# Swapping side chains on a nanobody against a deaminase

The target is 2-iminobutanoate/2-iminopropanoate deaminase, an enzyme that clears reactive intermediates of amino acid metabolism. The site is a surface formed mainly by two helices and an adjoining loop.

Target sequence: MKLIYTDQAPAAVGPYSQAVQLSNGFLYISGQLGFDPKTMVLGTDIQTQASQVLANINAILIAANYNKNNVVKTTILLKDINDFSVVNEVYETFFGLHKPARSTFAVKDLPKAGLVEIEIIAFK

Starting nanobody: QVQLQESGGGLVQPGGSLRLSCAASGSIFSIYIMGWYRQPPGKQREWVATITSRGNTRYADSVKGRFAISRDNAKNTVYLQMNDLKPEDTAVYYCNASYGMSESWGQGTQVTVSS

Modelled complex:
Amino acid sequence: MKLIYTDQAPAAVGPYSQAVQLSNGFLYISGQLGFDPKTMVLGTDIQTQASQVLANINAILIAANYNKNNVVKTTILLKDINDFSVVNEVYETFFGLHKPARSTFAVKDLPKAGLVEIEIIAFK
Amino acid sequence: QVQLQESGGGLVQPGGSLRLSCAASGSIFSIYIMGWYRQPPGKQREWVATITSRGNTRYADSVKGRFAISRDNAKNTVYLQMNDLKPEDTAVYYCNASYGMSESWGQGTQVTVSS
Repeated sequence: MKLIYTDQAPAAVGPYSQAVQLSNGFLYISGQLGFDPKTMVLGTDIQTQASQVLANINAILIAANYNKNNVVKTTILLKDINDFSVVNEVYETFFGLHKPARSTFAVKDLPKAGLVEIEIIAFK
Repeated sequence: QVQLQESGGGLVQPGGSLRLSCAASGSIFSIYIMGWYRQPPGKQREWVATITSRGNTRYADSVKGRFAISRDNAKNTVYLQMNDLKPEDTAVYYCNASYGMSESWGQGTQVTVSS
């Protein structure tokens, strides 16, 4: 089991890793919020946060020597279900023709007043 | 890479209306999520409105019911219709285009709401 780290995504500031890679080819990426990895500031709106979430995920994938086409499951957590259409368009553009399994649902709150959080399972 | 140019700002009395335009060039406009942001004097830039490539809209609470975002893909243009303007709407308004993880910004247009 290998713990993944990159300074191109927000540092893990608690009892978790950015990602955990198993020897069987599975990669588990912690739920990402829309923090800028350099400033640790959240974007002001759902479009900006969603874009940053996917950029953070992509950085972690690259650090683990995976890419977005290795993603098999995504889970999207929303503060407000009405933001789904914006998040879905950002998500669709990021994955292109690749269509992982997906769950999407609204939650009461996200950490640090985030508007969107996405967790990833990848396999290769 | 998309290039953006805002227009339509100006001086208006409280209660008045303005329509901002943002012309896009250099890329396929219809695939972008378009947005309006504003920077009031001495404050940080804040989100105003978003329109997705499919036409779904979202608004900041402070402008909901007064502002309307729309797009015309044939003219590569996004609009912000601003009604019932208030002094607190005074700001430089910026157009934003977003595609996946990428963003482009316009140069801004000044809106001043004053007697």

Every structure and binding effect here is a model's prediction, and none is an experimental finding. Numbering runs sequentially along each chain, without an antibody scheme. A script chooses the swaps and applies them to the incumbent, the best design so far.

## Design 1: I33M

The I33M variant is predicted to bind the target far worse than the starting nanobody. I33, in CDR1, rests against target E89. Methionine is longer and more flexible, and with it the model cannot place the nanobody reliably. The contacts don't explain why so mild a swap costs so much in this setting.

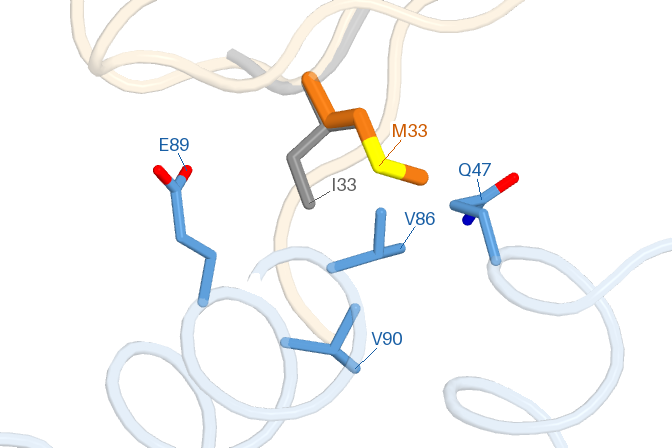
I33M overlaid on the earlier pose near target Q47, V86, E89 and V90, with the old side chain gray, the new one orange and target residues blue. Here and below, any dashes link polar atoms that lie close in one sampled model; the description keeps to bonds found in a majority of the models.

## Design 2: S53N/Y99E

S53N/Y99E yields a binder expected to grip far less firmly than the incumbent. S53, in CDR2, hydrogen-bonds to target E89 through both backbone and side chain, while Y99, in CDR3, lies against target T93. No dependable pose emerges. Asparagine may not reproduce serine's geometry, and glutamate brings negative charge to an already acidic helix. Either could be responsible.

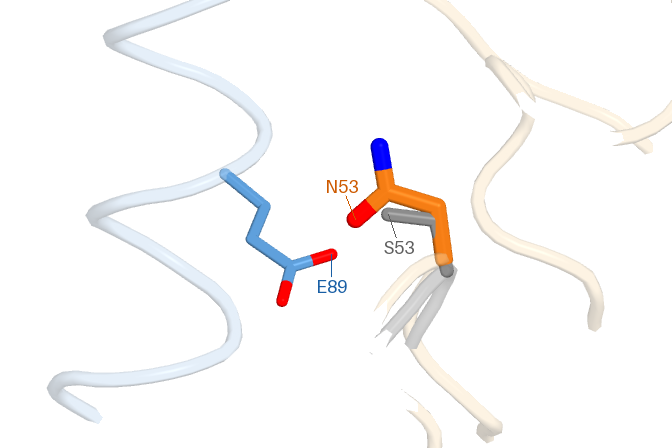
S53N beside target E89.

## Design 3: S53R/R58K/Y99W

Binding-wise, S53R/R58K/Y99W is modelled as severely impaired. Along with positions 53 and 99, it alters CDR2's R58, which forms salt bridges with target D80 and D83 and leans on N82. Lysine keeps the charge but lacks arginine's broad hydrogen-bonding head, and the other swaps add bulk. The pose becomes uncertain, and the blame can't be divided.

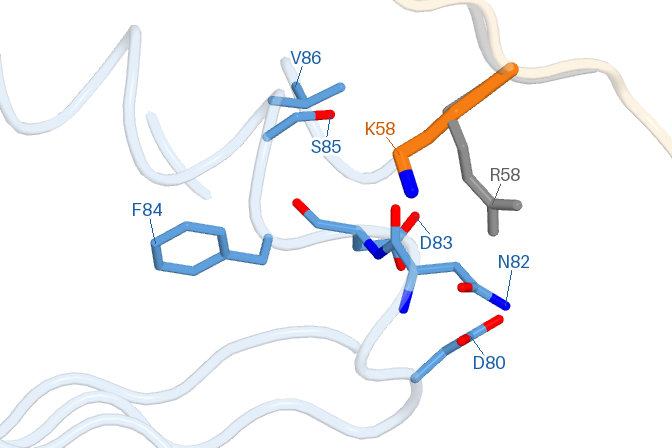
R58K overlaid on the earlier pose, with target D80, N82, D83 and V86.

## Design 4: T52I/R54Y

Computed for T52I/R54Y: much weaker binding. In CDR2, T52 touches target V86 and hydrogen-bonds to E89, while R54 binds E89 through its backbone and forms a salt bridge with target E92. The swaps remove a hydroxyl and a positive charge together. That may be too much at once, though the model offers no trustworthy pose to check.

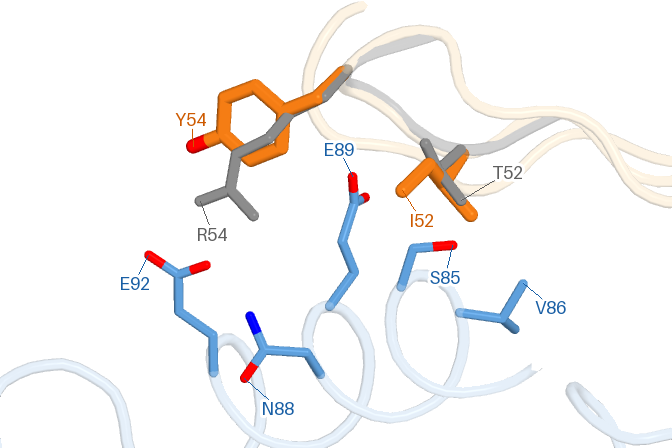
T52I/R54Y overlaid on the earlier pose, near target V86, E89 and E92.

## Design 5: T50I

T50I goes down as probably a neutral change in predicted binding. CDR2's T50 only grazes target V86. Isoleucine also brushes target D45, I46 and Q47 without settling against any of them, and the nanobody's framework Y37 loses its hydrogen bond to target T48. The starting design remains the incumbent.

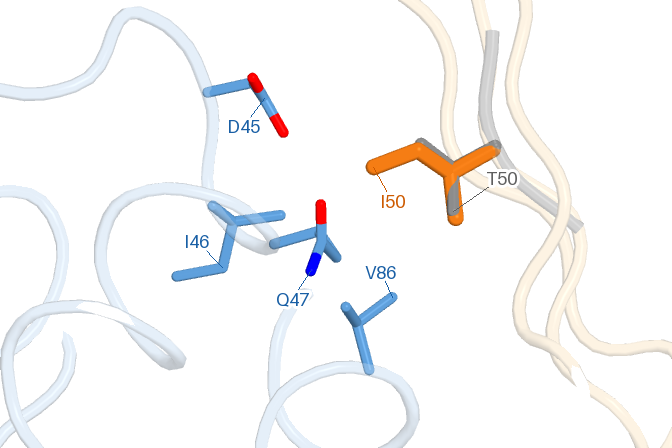
T50I among target D45, I46, Q47 and V86.

## Design 6: S53P/S98D/G100I

The S53P/S98D/G100I variant binds far worse, by the model's estimate, and has no reliable pose. Proline at 53 has neither a hydroxyl nor a backbone NH to offer target E89. In CDR3, S98 hydrogen-bonds to target Q47, and G100's backbone to target S51. Aspartate adds charge there and isoleucine restricts a flexible spot, so each swap is a plausible culprit.

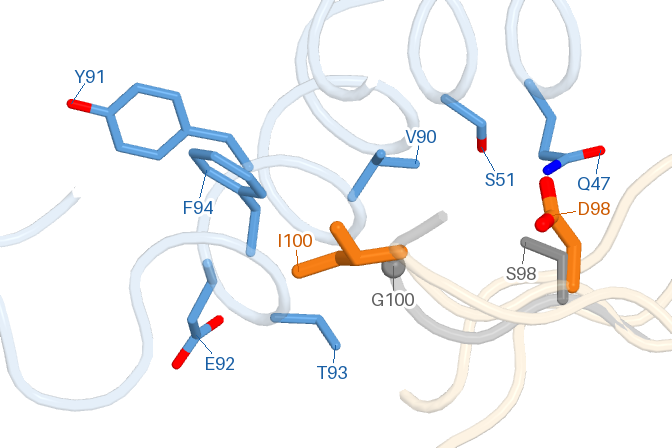
G100I and S98D overlaid on the earlier pose, near target Q47, S51, V90 and T93.

## Design 7: S53M/M101G

S53M/M101G gives a binder with a weaker predicted grip than the incumbent. CDR3's M101 nestles against target L54, A55 and F94, a hydrophobic patch that glycine has no side chain to cover. Methionine at 53 also gives up serine's side-chain bond to target E89. Both losses could matter, and the placement is again uncertain.

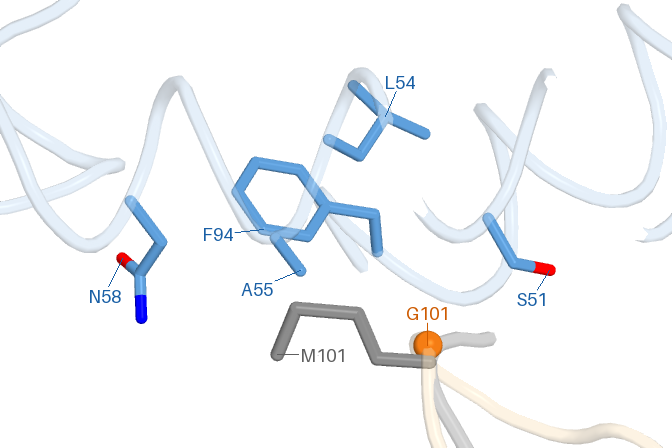
M101G with target S51, L54, A55, N58 and F94.

## Design 8: R58E

For binding, R58E is predicted to be badly impaired. It puts a negative charge where arginine paired with target D80 and D83, and the model no longer settles on a pose. Repulsion is a natural inference, though simply losing the arginine might be enough.

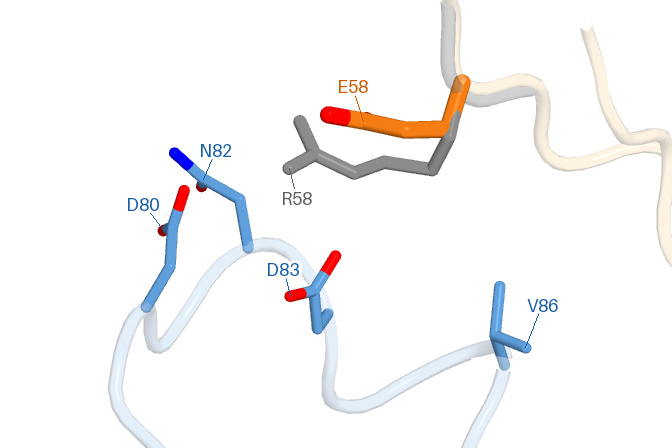
R58E overlaid on the earlier pose, facing target D80, N82, D83 and V86.

## Design 9: R58P/Y99L

The calculation for R58P/Y99L gives much weaker binding. Proline cannot form the salt bridges to target D80 and D83, and leucine replaces the ring lying on target T93 with a smaller surface. With no credible pose, this design alone cannot separate the two effects.

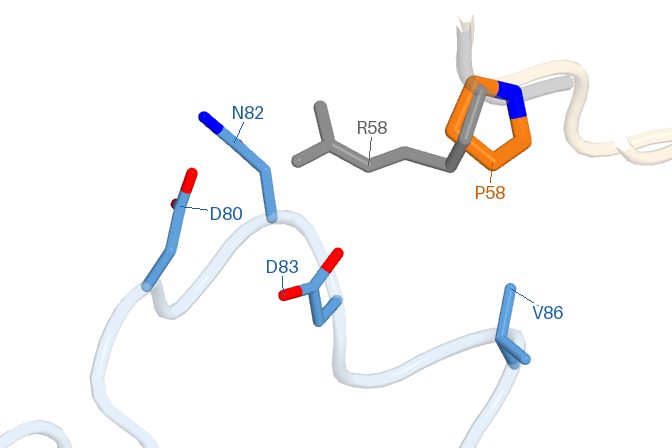
R58P overlaid on the earlier pose, near target D80, N82, D83 and V86.

## Design 10: R58P

R58P alone is probably a far worse binder, the model says, and its pose is just as unresolved. The previous loss therefore needs no help from Y99L. Proline may distort the backbone, but lysine, glutamate and proline all appear in losing designs, which suggests that the acidic patch around target D83 favors arginine itself.

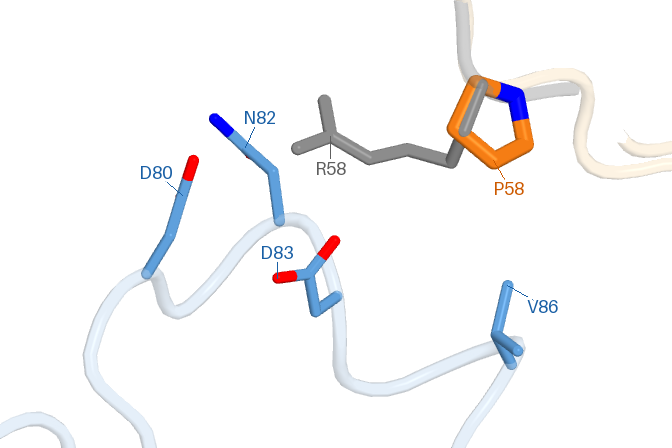
R58P as a single swap, overlaid on the earlier pose beside target D80, N82, D83 and V86.

## Design 11: E103L

The E103L variant is predicted to bind better. CDR3's E103 only skims target Q47 and T48, whereas leucine sits against T48 and S51. Elsewhere, the nanobody's T50 and N96 gain hydrogen bonds to target Q47, and Y37 trades its hydrogen bond to target T48 for a packing contact. Replacing a poorly partnered charge with a nonpolar side chain plausibly lets the surfaces fit more closely. This is the new incumbent.

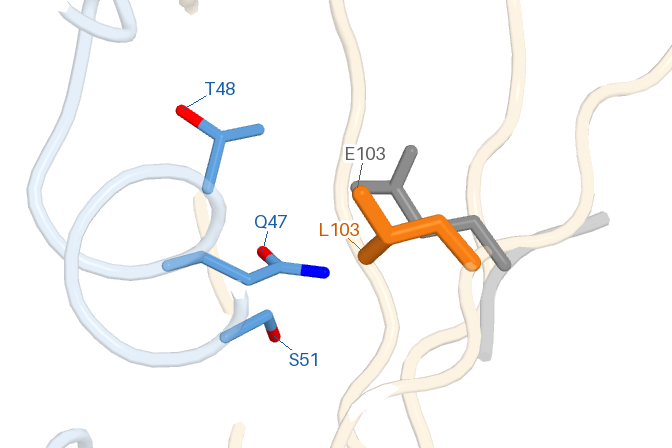
E103L against target Q47, T48 and S51.

## Design 12: I33M/M34I/T50L

I33M/M34I/T50L yields a binder modelled to hold on more firmly than the incumbent, and all three swaps carry forward. Here I33 contacts target Q47, E89 and V90, and methionine exchanges V90 for V86. Its CDR1 neighbor 34 only grazes Q47, before and after. L50 keeps threonine's contact with target V86 but loses the hydrogen bond to Q47.

The nanobody's T52 and the backbone of R54 also lose their bonds to target E89, so the contacts don't readily explain the gain. I33M was very costly alone in design 1, so its effect apparently depends on the surrounding residues.

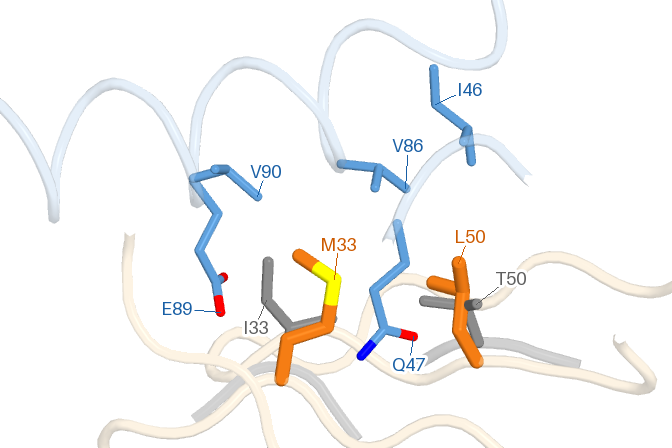
I33M and T50L with target I46, Q47, V86, E89 and V90.

## Design 13: T52L/M101I

Predicted binding is improved in T52L/M101I, which takes over as incumbent. T52 now touches only target V86, while leucine reaches S85 and E89 too. I101 keeps target L54, A55 and F94 but lets go of N58.

Around them, the nanobody's L50 gains contact with target Q47, and its N56 leaves target S85. R58 gives up the D80 salt bridge and its packing against N82 for a hydrogen bond to N82's backbone. Broader nonpolar coverage may explain the gain. Unlike in design 4, position 52 has no hydrogen bond left to lose, and R54 stays.

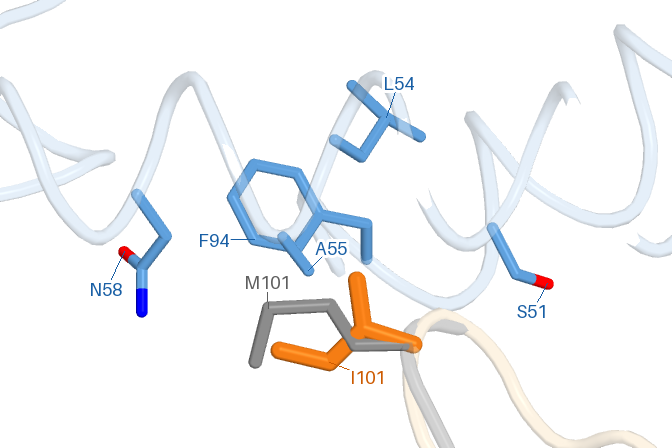
M101I with target S51, L54, A55, N58 and F94.

## Design 14: Y32N/L103Y

Computed for Y32N/L103Y: weaker binding. CDR1's Y32 has no lasting contact with the target, and asparagine only brushes E89. L103 rests on target S51, but tyrosine finds no stable partner, and the nanobody's S98 stops packing against target Q47. The ring may fit this edge poorly, although Y32N could contribute.

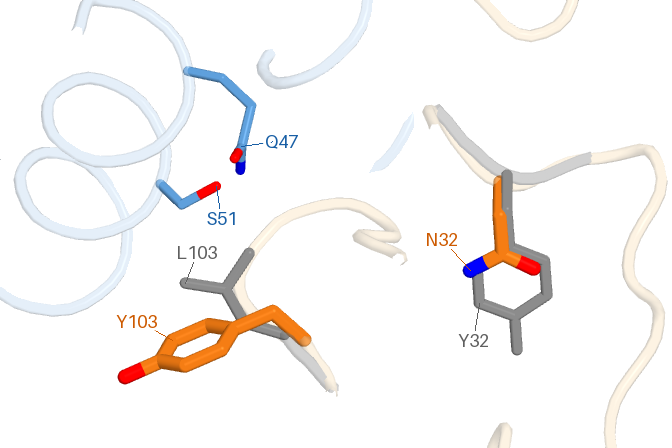
L103Y and Y32N, with target Q47 and S51.

## Design 15: G100T/L103N

G100T/L103N is probably a much worse binder, going by the prediction. Position 100's backbone hydrogen bond moves from target S51 to T93, which the threonine also touches, and the backbone of the nanobody's I101 takes over S51. N103 replaces leucine's packing with hydrogen bonds to target Q47 and S51.

New hydrogen bonds need not help, since polar groups must shed water to make them. The changed partners also suggest a shifted CDR3, perhaps because the loop needs glycine.

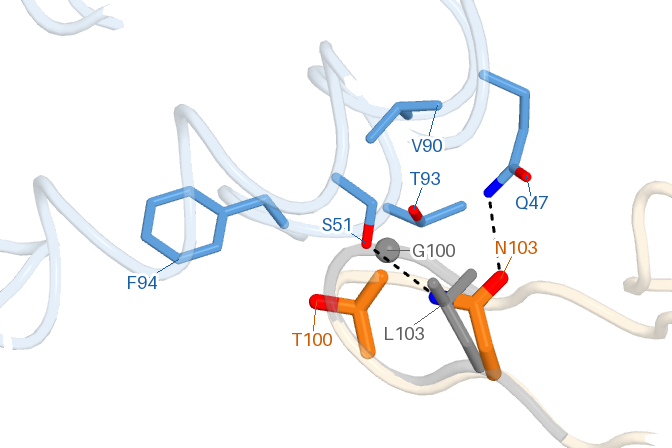
G100T and L103N near target Q47, S51 and T93.

## Design 16: L50Y/L52T

The L50Y/L52T variant is expected to bind far worse. Tyrosine at 50 keeps target V86 but exchanges Q47 for I46. Threonine at 52 only skims target S85, V86 and E89, where leucine sat snugly. The nanobody's R58 regains contact with target N82. Threonine served in earlier incumbents, so the large drop may reflect the bulky ring or the combination.

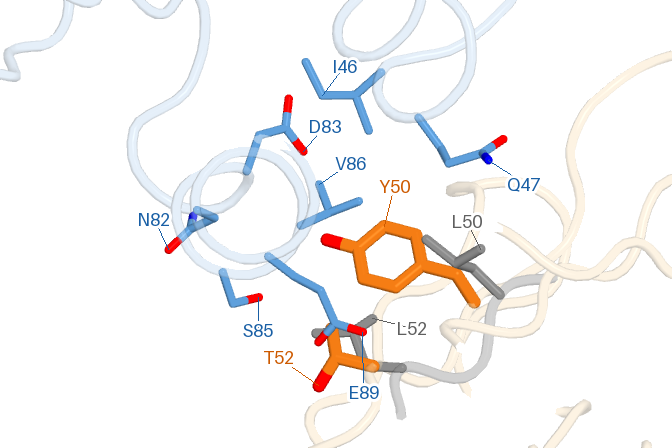
L50Y and L52T near target I46, Q47, S85, V86 and E89.

## Design 17: I31K/S98L

I31K/S98L yields a binder predicted to grip more firmly than the incumbent, and both swaps stay. Position 31, in CDR1, makes no persistent target contact as either residue. L98 gives up serine's hydrogen bond to target Q47 but lies across Q47, S51 and V90, bridging the two helices.

The nanobody's M33 gains target V90 and I101 gains target N58, while Y37 stops packing against T48 and L103 leaves S51. The contacts point to L98, though lysine's charge could also help near this acidic surface.

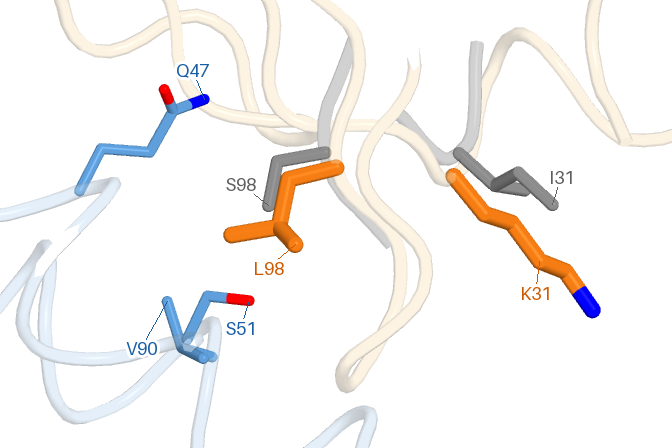
S98L and I31K, with target Q47, S51 and V90.

## The final nanobody

Design 17 is the overall best, carrying I31K/I33M/M34I/T50L/T52L/S98L/M101I/E103L. Its predicted binding is far better than the starting design's, and its interface is modelled with confidence.

Final sequence: QVQLQESGGGLVQPGGSLRLSCAASGSIFSKYMIGWYRQPPGKQREWVALILSRGNTRYADSVKGRFAISRDNAKNTVYLQMNDLKPEDTAVYYCNALYGISLSWGQGTQVTVSS

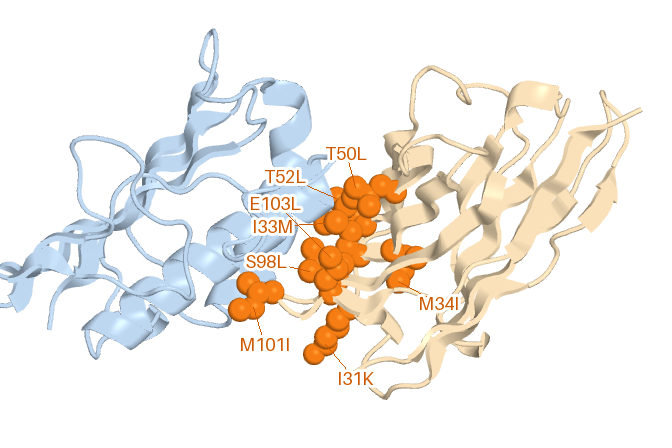
The final complex, with the target pale blue, the binder pale orange and side chains that differ from the start as orange spheres.

## What this target wants

The predictions favor a nonpolar center. The nanobody's M33, L50, L52 and L98 together cover target Q47, S51, V86, E89 and V90. Position 101 suits a hydrophobic side chain against target L54, A55 and F94, and Y99 covers target T93. Leucine at 103 is the only swap with a predicted gain on its own, even though its direct contacts fade by the end.

Around that center, the predictions favor partners for the target's acids: R58 for D83, R54 for E92, S53 for E89, and framework Y37 and W47 beside D45.

They argue most clearly against replacing R58. Every design that changes S53 or G100, puts tyrosine at 50 or 103, or strips the side chain from 101 also loses ground, but always alongside other swaps, so those warnings are less certain.